Student: The starting design is a nanobody, numbered sequentially along its chain: QLQLVESGGGLVQAGGSLRLSCTASGRTSGMGWFRQGPGKEREFVALIHWGYDTIYYADSVKGRFTISRDNAKNTLYLQMNSLKSEDTAVYYCAALEYNEPYGTLKRYWGKGTRVTVSS

Its target is an ArsR family transcriptional regulator from Desulfovibrionales: MKTKPLKTRIVEVFKNGELLNARAIHEIVMYDYPSENYCCIKTIEDHLKSLKAVGILNEEGSYIDDDGKLVSTYRISEYGLDKLHKAS

Folding the sequences together gives this model.
């Protein structure tokens, strides 16, 4: 793989402590991952849930979008920031 | 509502150079360039996200085009070198606006500036 794994890149996107959902993350990273099978909204959502489960991200809100879908929003936790800074 | 003004398009001979500019009317989280050639769909050219330390280029322009910015003027540049006839297109500026309450990025488009590369 020429680029870093998608999950790793997703954590880095949160480095500035911004609130982000899966669509925003896709917009930020999609140009490094041209395969829609690898870098799609569904896969990004699964990574966000996984990162929340291990404590790297906090789910800080949700809303219903125009299509009637529940959209979760996330921010990096202090634990996640610590892990990110030590890896840099 | 965010407004984008492109400039710098024109006619240039193959092998030549041209610099495009795009000025945004307000704050952005990133800006980029797309292009649409005759009879083709709009395609990605280059993009930069200021807050995420990332600069992207389409494979077709790597090594020939350079994207850069002037934060003080809200202006994005695209330096295009070694131009080919395949680069003939309308070039559109794009900008991203962060909407914190929803965690979203909204994309805005300019009206475009035409680049014609003659052989």
């Amino acid at each position: 793989m020429k680029t870093k794994p998608l999950k790793t890149r997703i954590v880095e996107v949160f480095k500035n402590g911004e609130l982000l959902n899966a669509r925003a993350i896709h917009e930020i990273v999609m140009y490094d991952y041209p395969s829609e099978n690898y870098c799609c909204i569904k896969t990004i959502e699964d990574h966000l849930k996984s990162l929340k489960a291990v404590g790297i991200l906090n789910e800080e809100g949700s809303y219903i979008d125009d299509d009637g879908k529940l959209v979760s929003t996330y921010r990096i936790s202090e634990y996640g920031l610590d892990k990110l800074h030590k890896a840099s | 509502q965010l407004q984008l003004v492109e400039s710098g398009g024109g006619l240039v001979q193959a092998g030549g150079s041209l610099r495009l500019s795009c000025t945004a009317s307000g704050r952005t989280s990133g800006m980029g360039w797309f292009r649409q050639g005759p009879g083709k769909e709009r395609e990605f050219v280059a993009l930069i996200h200021w807050g995420y330390d990332t600069i992207y280029y389409a494979d077709s322009v790597k090594g020939r085009f350079t994207i850069s910015r002037d934060n003080a003027k809200n202006t994005l540049y695209l330096q295009m070198n070694s131009l080919k006839s395949e680069d003939t297109a309308v070039y559109y500026c794009a900008a991203l606006e962060y909407n914190e309450p929803y965690g979203t990025l909204k994309r805005y488009w300019g009206k475009g500036t035409r680049v014609t590369v003659s052989s």

How does the nanobody sit?

Tutor: All structures and outcomes here are computed predictions, with no experiment behind them. The binder covers a helical surface and a neighbouring loop. On the helical side, its Phe44, Leu47 and Tyr56 gather around target Tyr31, its His49 and Leu105 rest against Ile28, and its Arg107 forms a salt bridge with Glu27. Along the loop, binder Gly51, Tyr98 and Gly103 hydrogen-bond to target Asn16, Leu19 and Asn21, respectively.

Student: What happens when binder Tyr52 goes to Gln?

Tutor: The tyrosine lies against target Val13 and Ile28 and hydrogen-bonds to Glu18. The mutant ranks better and becomes the incumbent, the design that further mutants build on and are compared with. Gln52 keeps the Ile28 contact and hydrogen-bonds to target Arg9, so a slimmer, flexible polar side chain may suit this spot.

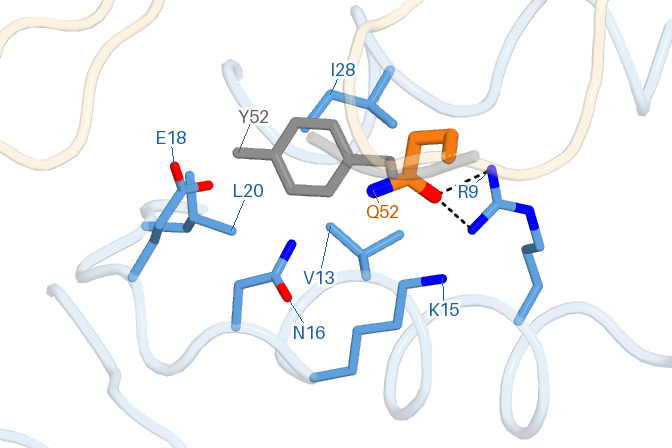
Tyr52 to Gln, with the old side chain gray, the new one orange, and target residues including Arg9, Val13, Glu18 and Ile28 blue. Here and below, any dashes link polar atoms that lie close in one sampled model; the text goes by what most predictions agree on, which may be fewer bonds.

Student: And Tyr102 to Phe?

Tutor: Tyr102 leans on target Tyr63. Predicted affinity is about unchanged, and the incumbent stays. Phenylalanine makes the same contact, which suggests the hydroxyl adds little.

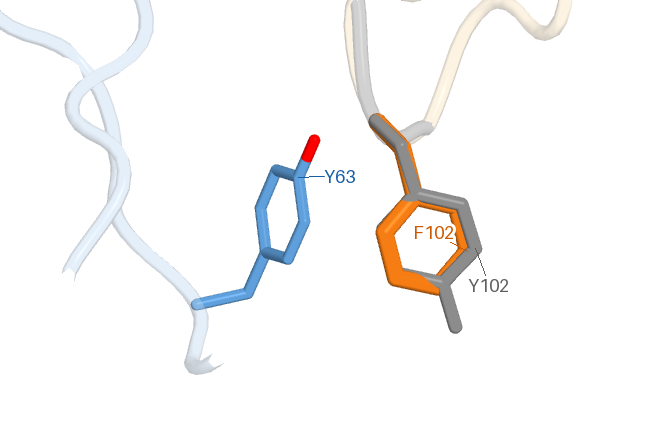
Tyr102 to Phe, beside target Tyr63.

Student: What about Ser29 to Phe together with Tyr102 to Leu?

Tutor: Ser29 has no lasting contact with the target, while Tyr102 meets Tyr63. The pair brings a predicted gain, and both mutations are carried forward. Phe29 reaches target Ile28, and Leu102 lies against Tyr63 and hydrogen-bonds to it through its own backbone. Binder Tyr56 also gains a hydrogen bond to Asp32, though some contacts elsewhere go. Covering more nonpolar surface may help, but neither mutation can take the credit alone.

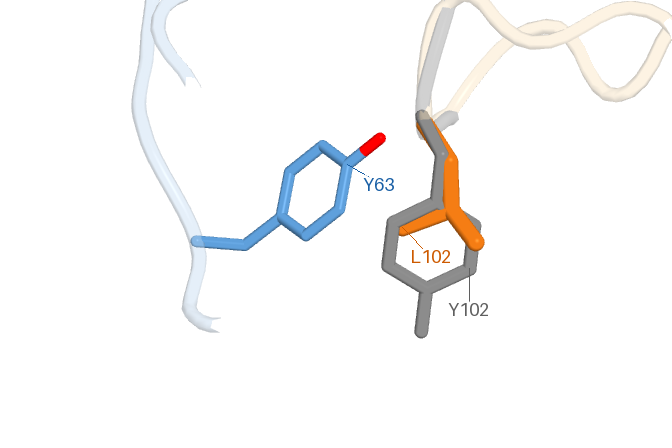
Tyr102 to Leu, beside target Tyr63.

Student: How does Tyr56 to Gln with Leu102 to Ser fare?

Tutor: Tyr56 rests on target Tyr31 and Asp32 and hydrogen-bonds to Arg9 and Asp32; Leu102 engages Tyr63. This mutant ranks far worse. Both new residues still touch the target, but the bonds to Arg9 and Tyr63 are gone. Smaller, more polar side chains probably bury less surface too, although the two effects cannot be separated.

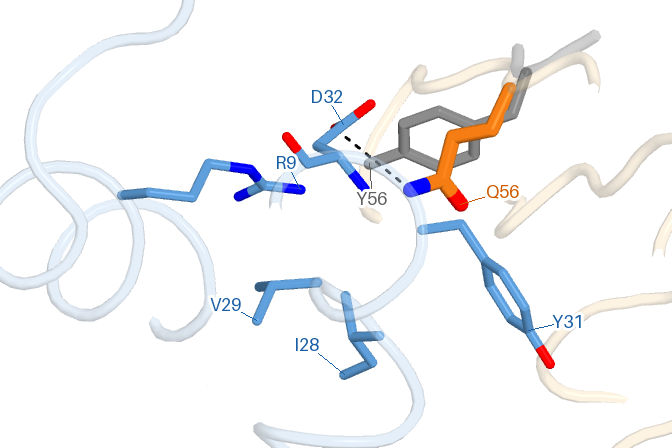
Tyr56 to Gln, near target Arg9, Tyr31 and Asp32.

Student: Suppose the mutation is Leu47 to Trp.

Tutor: Leu47 sits against target Tyr31. Predicted affinity decreases sharply. Tryptophan touches the same residue, so the contacts alone don't explain the drop; its large ring may fit poorly among the binder side chains already around Tyr31.

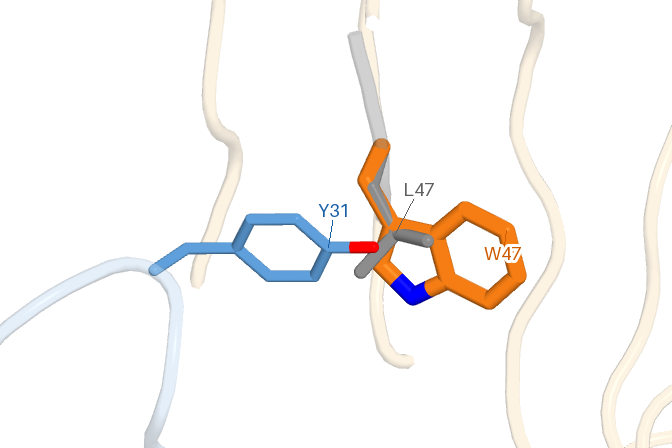
Leu47 to Trp, next to target Tyr31.

Student: What does Tyr98 to Arg do?

Tutor: Tyr98 lies along target Glu18 and hydrogen-bonds to the backbone of Leu19. The result is a large predicted loss. Yet arginine keeps both contacts and adds a salt bridge with Glu18. Perhaps that pairing cannot repay the cost of stripping water from the charges and holding a flexible chain still.

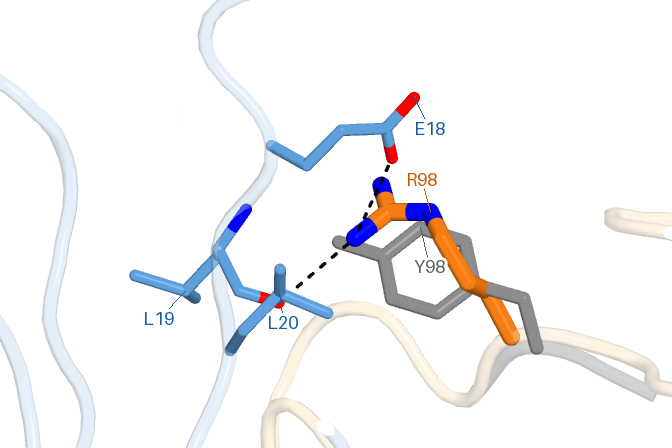
Tyr98 to Arg, with target Glu18, Leu19 and Leu20.

Student: And Tyr98 to Thr, combined with Gly103 to Tyr?

Tutor: Tyr98 has those same loop contacts, and Gly103 bonds backbone to backbone with target Asn21. The mutant ranks much worse. Thr98 makes no stable contact, while Tyr103 spreads over target Leu19, Leu20, Asn21, Tyr63 and Thr73, its backbone now bonding to Leu19 and Arg23. Binder Leu102 no longer lies against Tyr63, and Asp53 loses its salt bridge with target Lys15. The new contacts seem to come at the expense of the existing arrangement, though either mutation could be responsible.

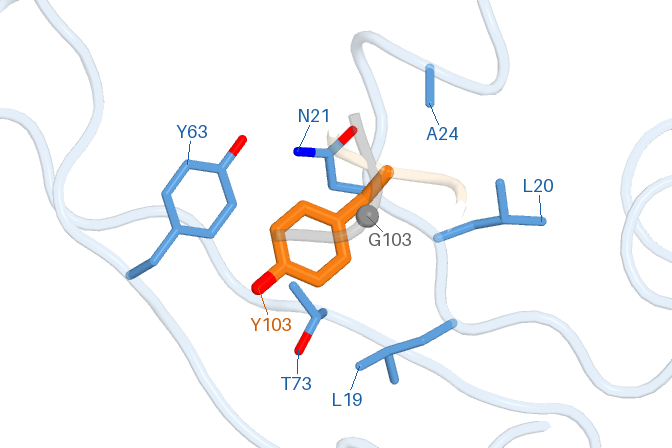
Gly103 to Tyr, among target Leu19, Leu20, Asn21, Tyr63 and Thr73.

Student: What of Gly103 to Leu with Arg107 to His?

Tutor: Gly103 has its bond to Asn21, and Arg107 pairs with target Glu27 and hydrogen-bonds to Tyr31. Predicted affinity decreases greatly. The mutant cannot be placed reliably on the target, so its contacts are unknown. Leucine may crowd the loop, and histidine, shorter and mostly uncharged, is an unlikely substitute in a salt bridge.

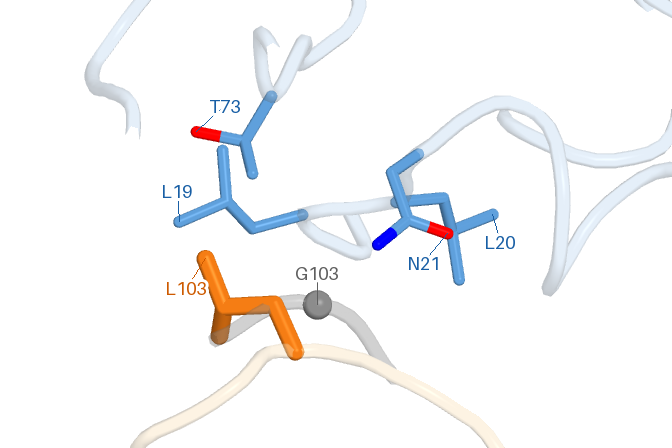
Gly103 to Leu, with target Leu19, Leu20, Asn21 and Thr73.

Student: How does Gln52 to Tyr behave in the present incumbent?

Tutor: Here Gln52 hydrogen-bonds to target Arg9 and the backbone of Val13, and touches Val13 and Ile28. Restoring tyrosine ranks far worse. It keeps the Val13 contacts but gives up Arg9 and Ile28, which supports the idea that glutamine is better shaped to span these residues.

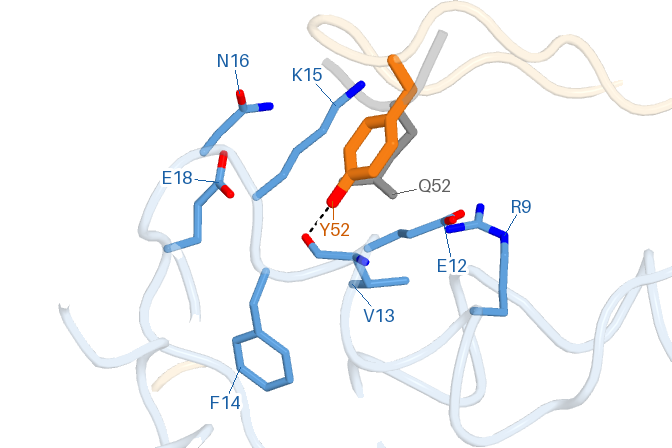
Gln52 to Tyr, near target Arg9, Val13 and Glu18.

Student: What about Asp53 to Gln?

Tutor: Asp53 forms the salt bridge with target Lys15. The ranking hardly moves, so the incumbent keeps aspartate. Gln53 only grazes Lys15, suggesting that this charge pair contributes little overall.

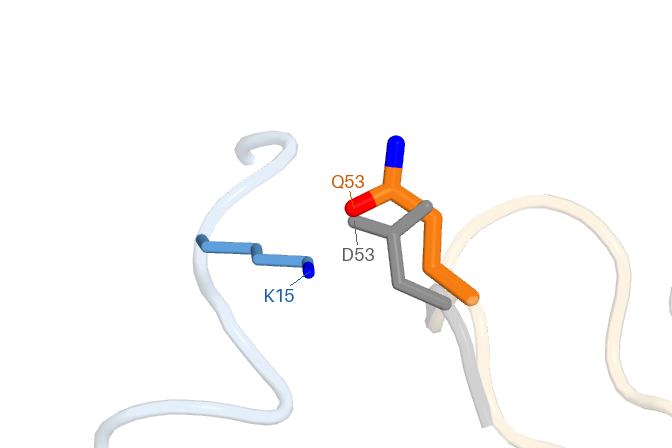
Asp53 to Gln, beside target Lys15.

Student: And Leu96 to Val alongside Leu102 to Ile?

Tutor: Leu96 rests against target Glu27, and Leu102 has its side-chain contact and backbone bond with Tyr63. Together the mutations give a large predicted loss. Val96 still reaches Glu27, but Ile102 merely brushes Tyr63 and lacks the bond, and binder Tyr98 shifts from target Glu18 to Leu20. Both replacements branch closer to the backbone, which may spoil the fit at either position.

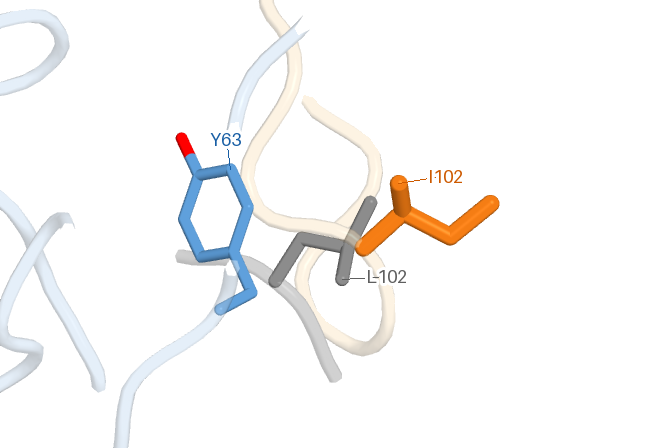
Leu102 to Ile, beside target Tyr63.

Student: What happens with Gly103 to Asp alone?

Tutor: The glycine's contact is the backbone bond with target Asn21. This mutant ranks far below the incumbent. No dependable binding arrangement emerges, so there are no new contacts to read. A plausible inference is that the close approach of the two backbones leaves little room for a side chain, or needs a conformation that glycine adopts most easily.

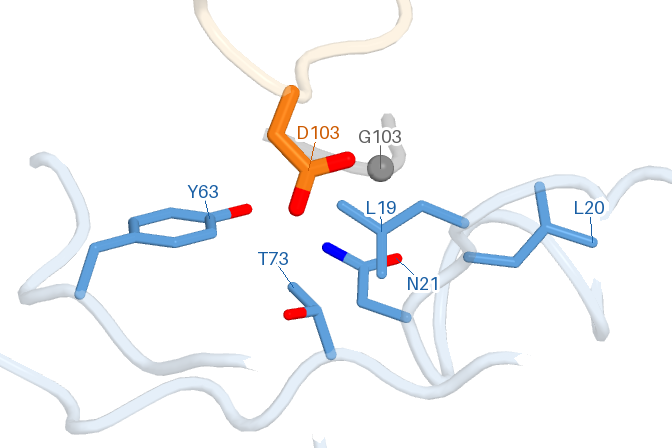
Gly103 to Asp, laid onto the earlier design's pose, near target Leu19, Asn21 and Tyr63.

Student: And Gly51 to Tyr?

Tutor: Gly51 hydrogen-bonds through its backbone to target Asn16. Predicted affinity decreases steeply. That bond survives, while binder Asp53 loses its bridge to Lys15. Since Asp53 to Gln sheds the same bridge at little cost, I suspect the added bulk strains this binder loop in a way the contacts don't capture.

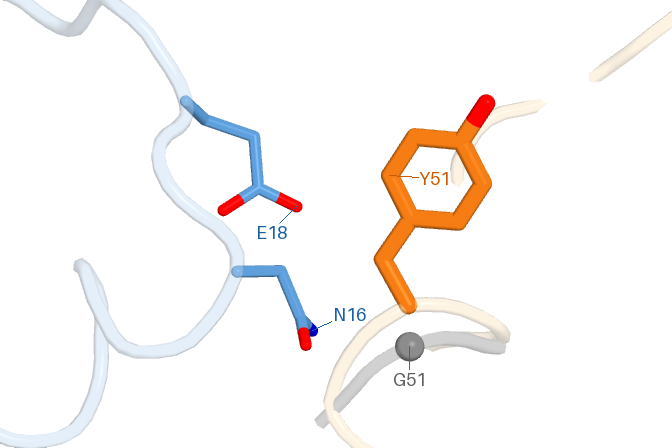
Gly51 to Tyr, with target Asn16 and Glu18.

Student: How does Phe29 to Leu turn out?

Tutor: The phenylalanine ring lies on target Ile28. There is a large predicted loss. Leu29 leaves Ile28 and only skims Glu18 and Leu20, and binder Leu105 loses its contact with Glu27. Being hydrophobic is apparently not enough here; the ring's reach and shape seem to matter.

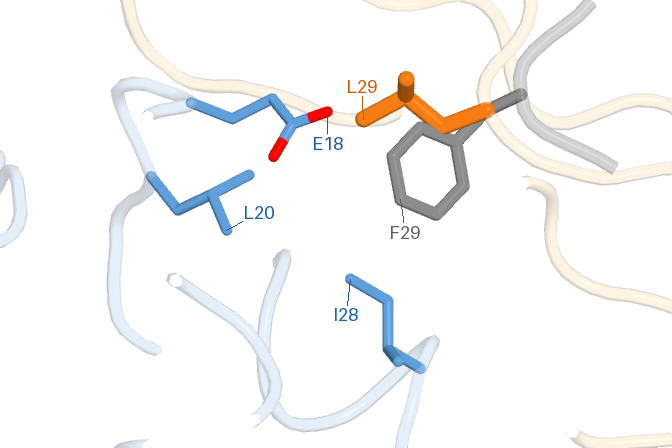
Phe29 to Leu, with target Glu18, Leu20 and Ile28.

Student: What about Gln52 to Ile?

Tutor: Gln52 spans target Arg9, Val13 and Ile28, as before. Isoleucine ranks much worse. It touches Val13 and Lys15, but its side chain cannot hydrogen-bond, and both the Ile28 contact and binder Asp53's salt bridge disappear. Like tyrosine, it misses Arg9, which points to that bond as part of glutamine's advantage.

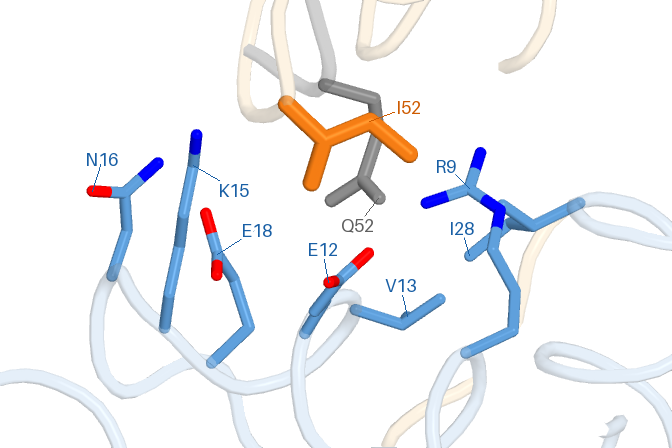
Gln52 to Ile, near target Arg9, Val13, Lys15 and Ile28.

Student: And Pro101 to Val?

Tutor: Pro101 makes only glancing contact with target Leu19. Predicted affinity increases, and this mutant becomes the incumbent. Valine touches Leu19 just as lightly, so direct contact doesn't explain the gain. Removing proline's backbone constraint may let the neighbouring binder residues settle more comfortably.

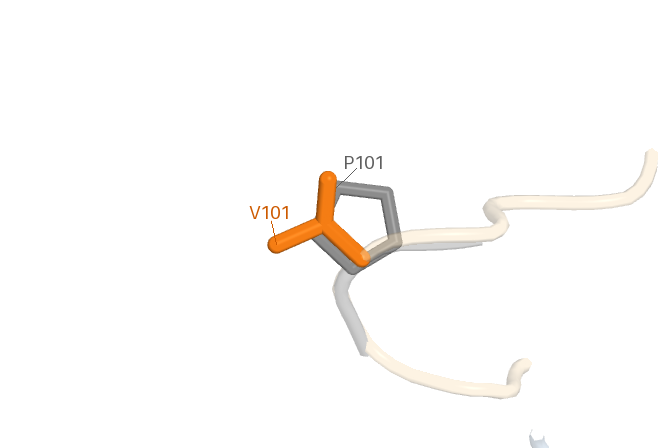
Pro101 to Val, with no target residue close enough to be drawn.

Student: Which design ranks best overall?

Tutor: That one, which carries Ser29 to Phe, Tyr52 to Gln, Pro101 to Val and Tyr102 to Leu. It ranks far better than the start, and its interface is predicted with confidence. Its sequence is: QLQLVESGGGLVQAGGSLRLSCTASGRTFGMGWFRQGPGKEREFVALIHWGQDTIYYADSVKGRFTISRDNAKNTLYLQMNSLKSEDTAVYYCAALEYNEVLGTLKRYWGKGTRVTVSS

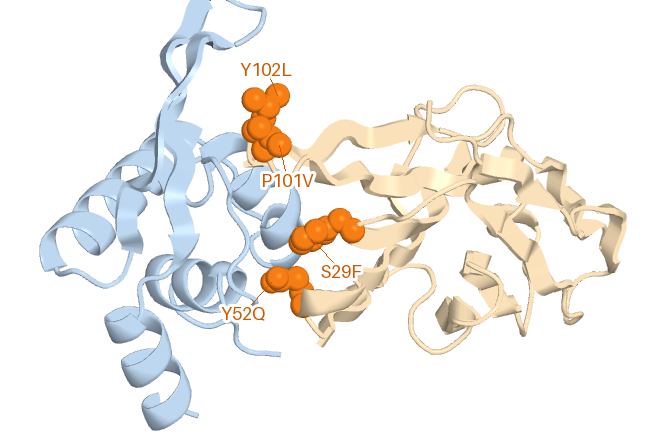
The whole final complex, with the target pale blue, the binder pale orange and the side chains that differ from the start as orange spheres.

Student: So what does this target want from a binder?

Tutor: The predictions favor well-fitted nonpolar cover on the helical surface: binder Phe29 and Leu105 against target Ile28, and Phe44, Leu47 and Tyr56 around Tyr31. They favor glutamine at binder position 52, bonding to target Arg9 and the Val13 backbone. Along the target's loop they favor tyrosine at binder position 98 and glycine at 51 and 103, with valine over proline at 101. Binder Leu102 against Tyr63, and Leu96 and Arg107 against Glu27, also look worth keeping, though the evidence for them, as for Tyr56, comes from paired mutations. Phe44 and Leu105 are supported by their contacts alone.

The predictions argue against adding side chains at the two glycines, enlarging Leu47 to tryptophan, shrinking Phe29 to leucine, or putting tyrosine or isoleucine at 52. Salt bridges are an uncertain guide here: the one to target Lys15 appears dispensable, and gaining one to Glu18 does not make up for losing binder Tyr98.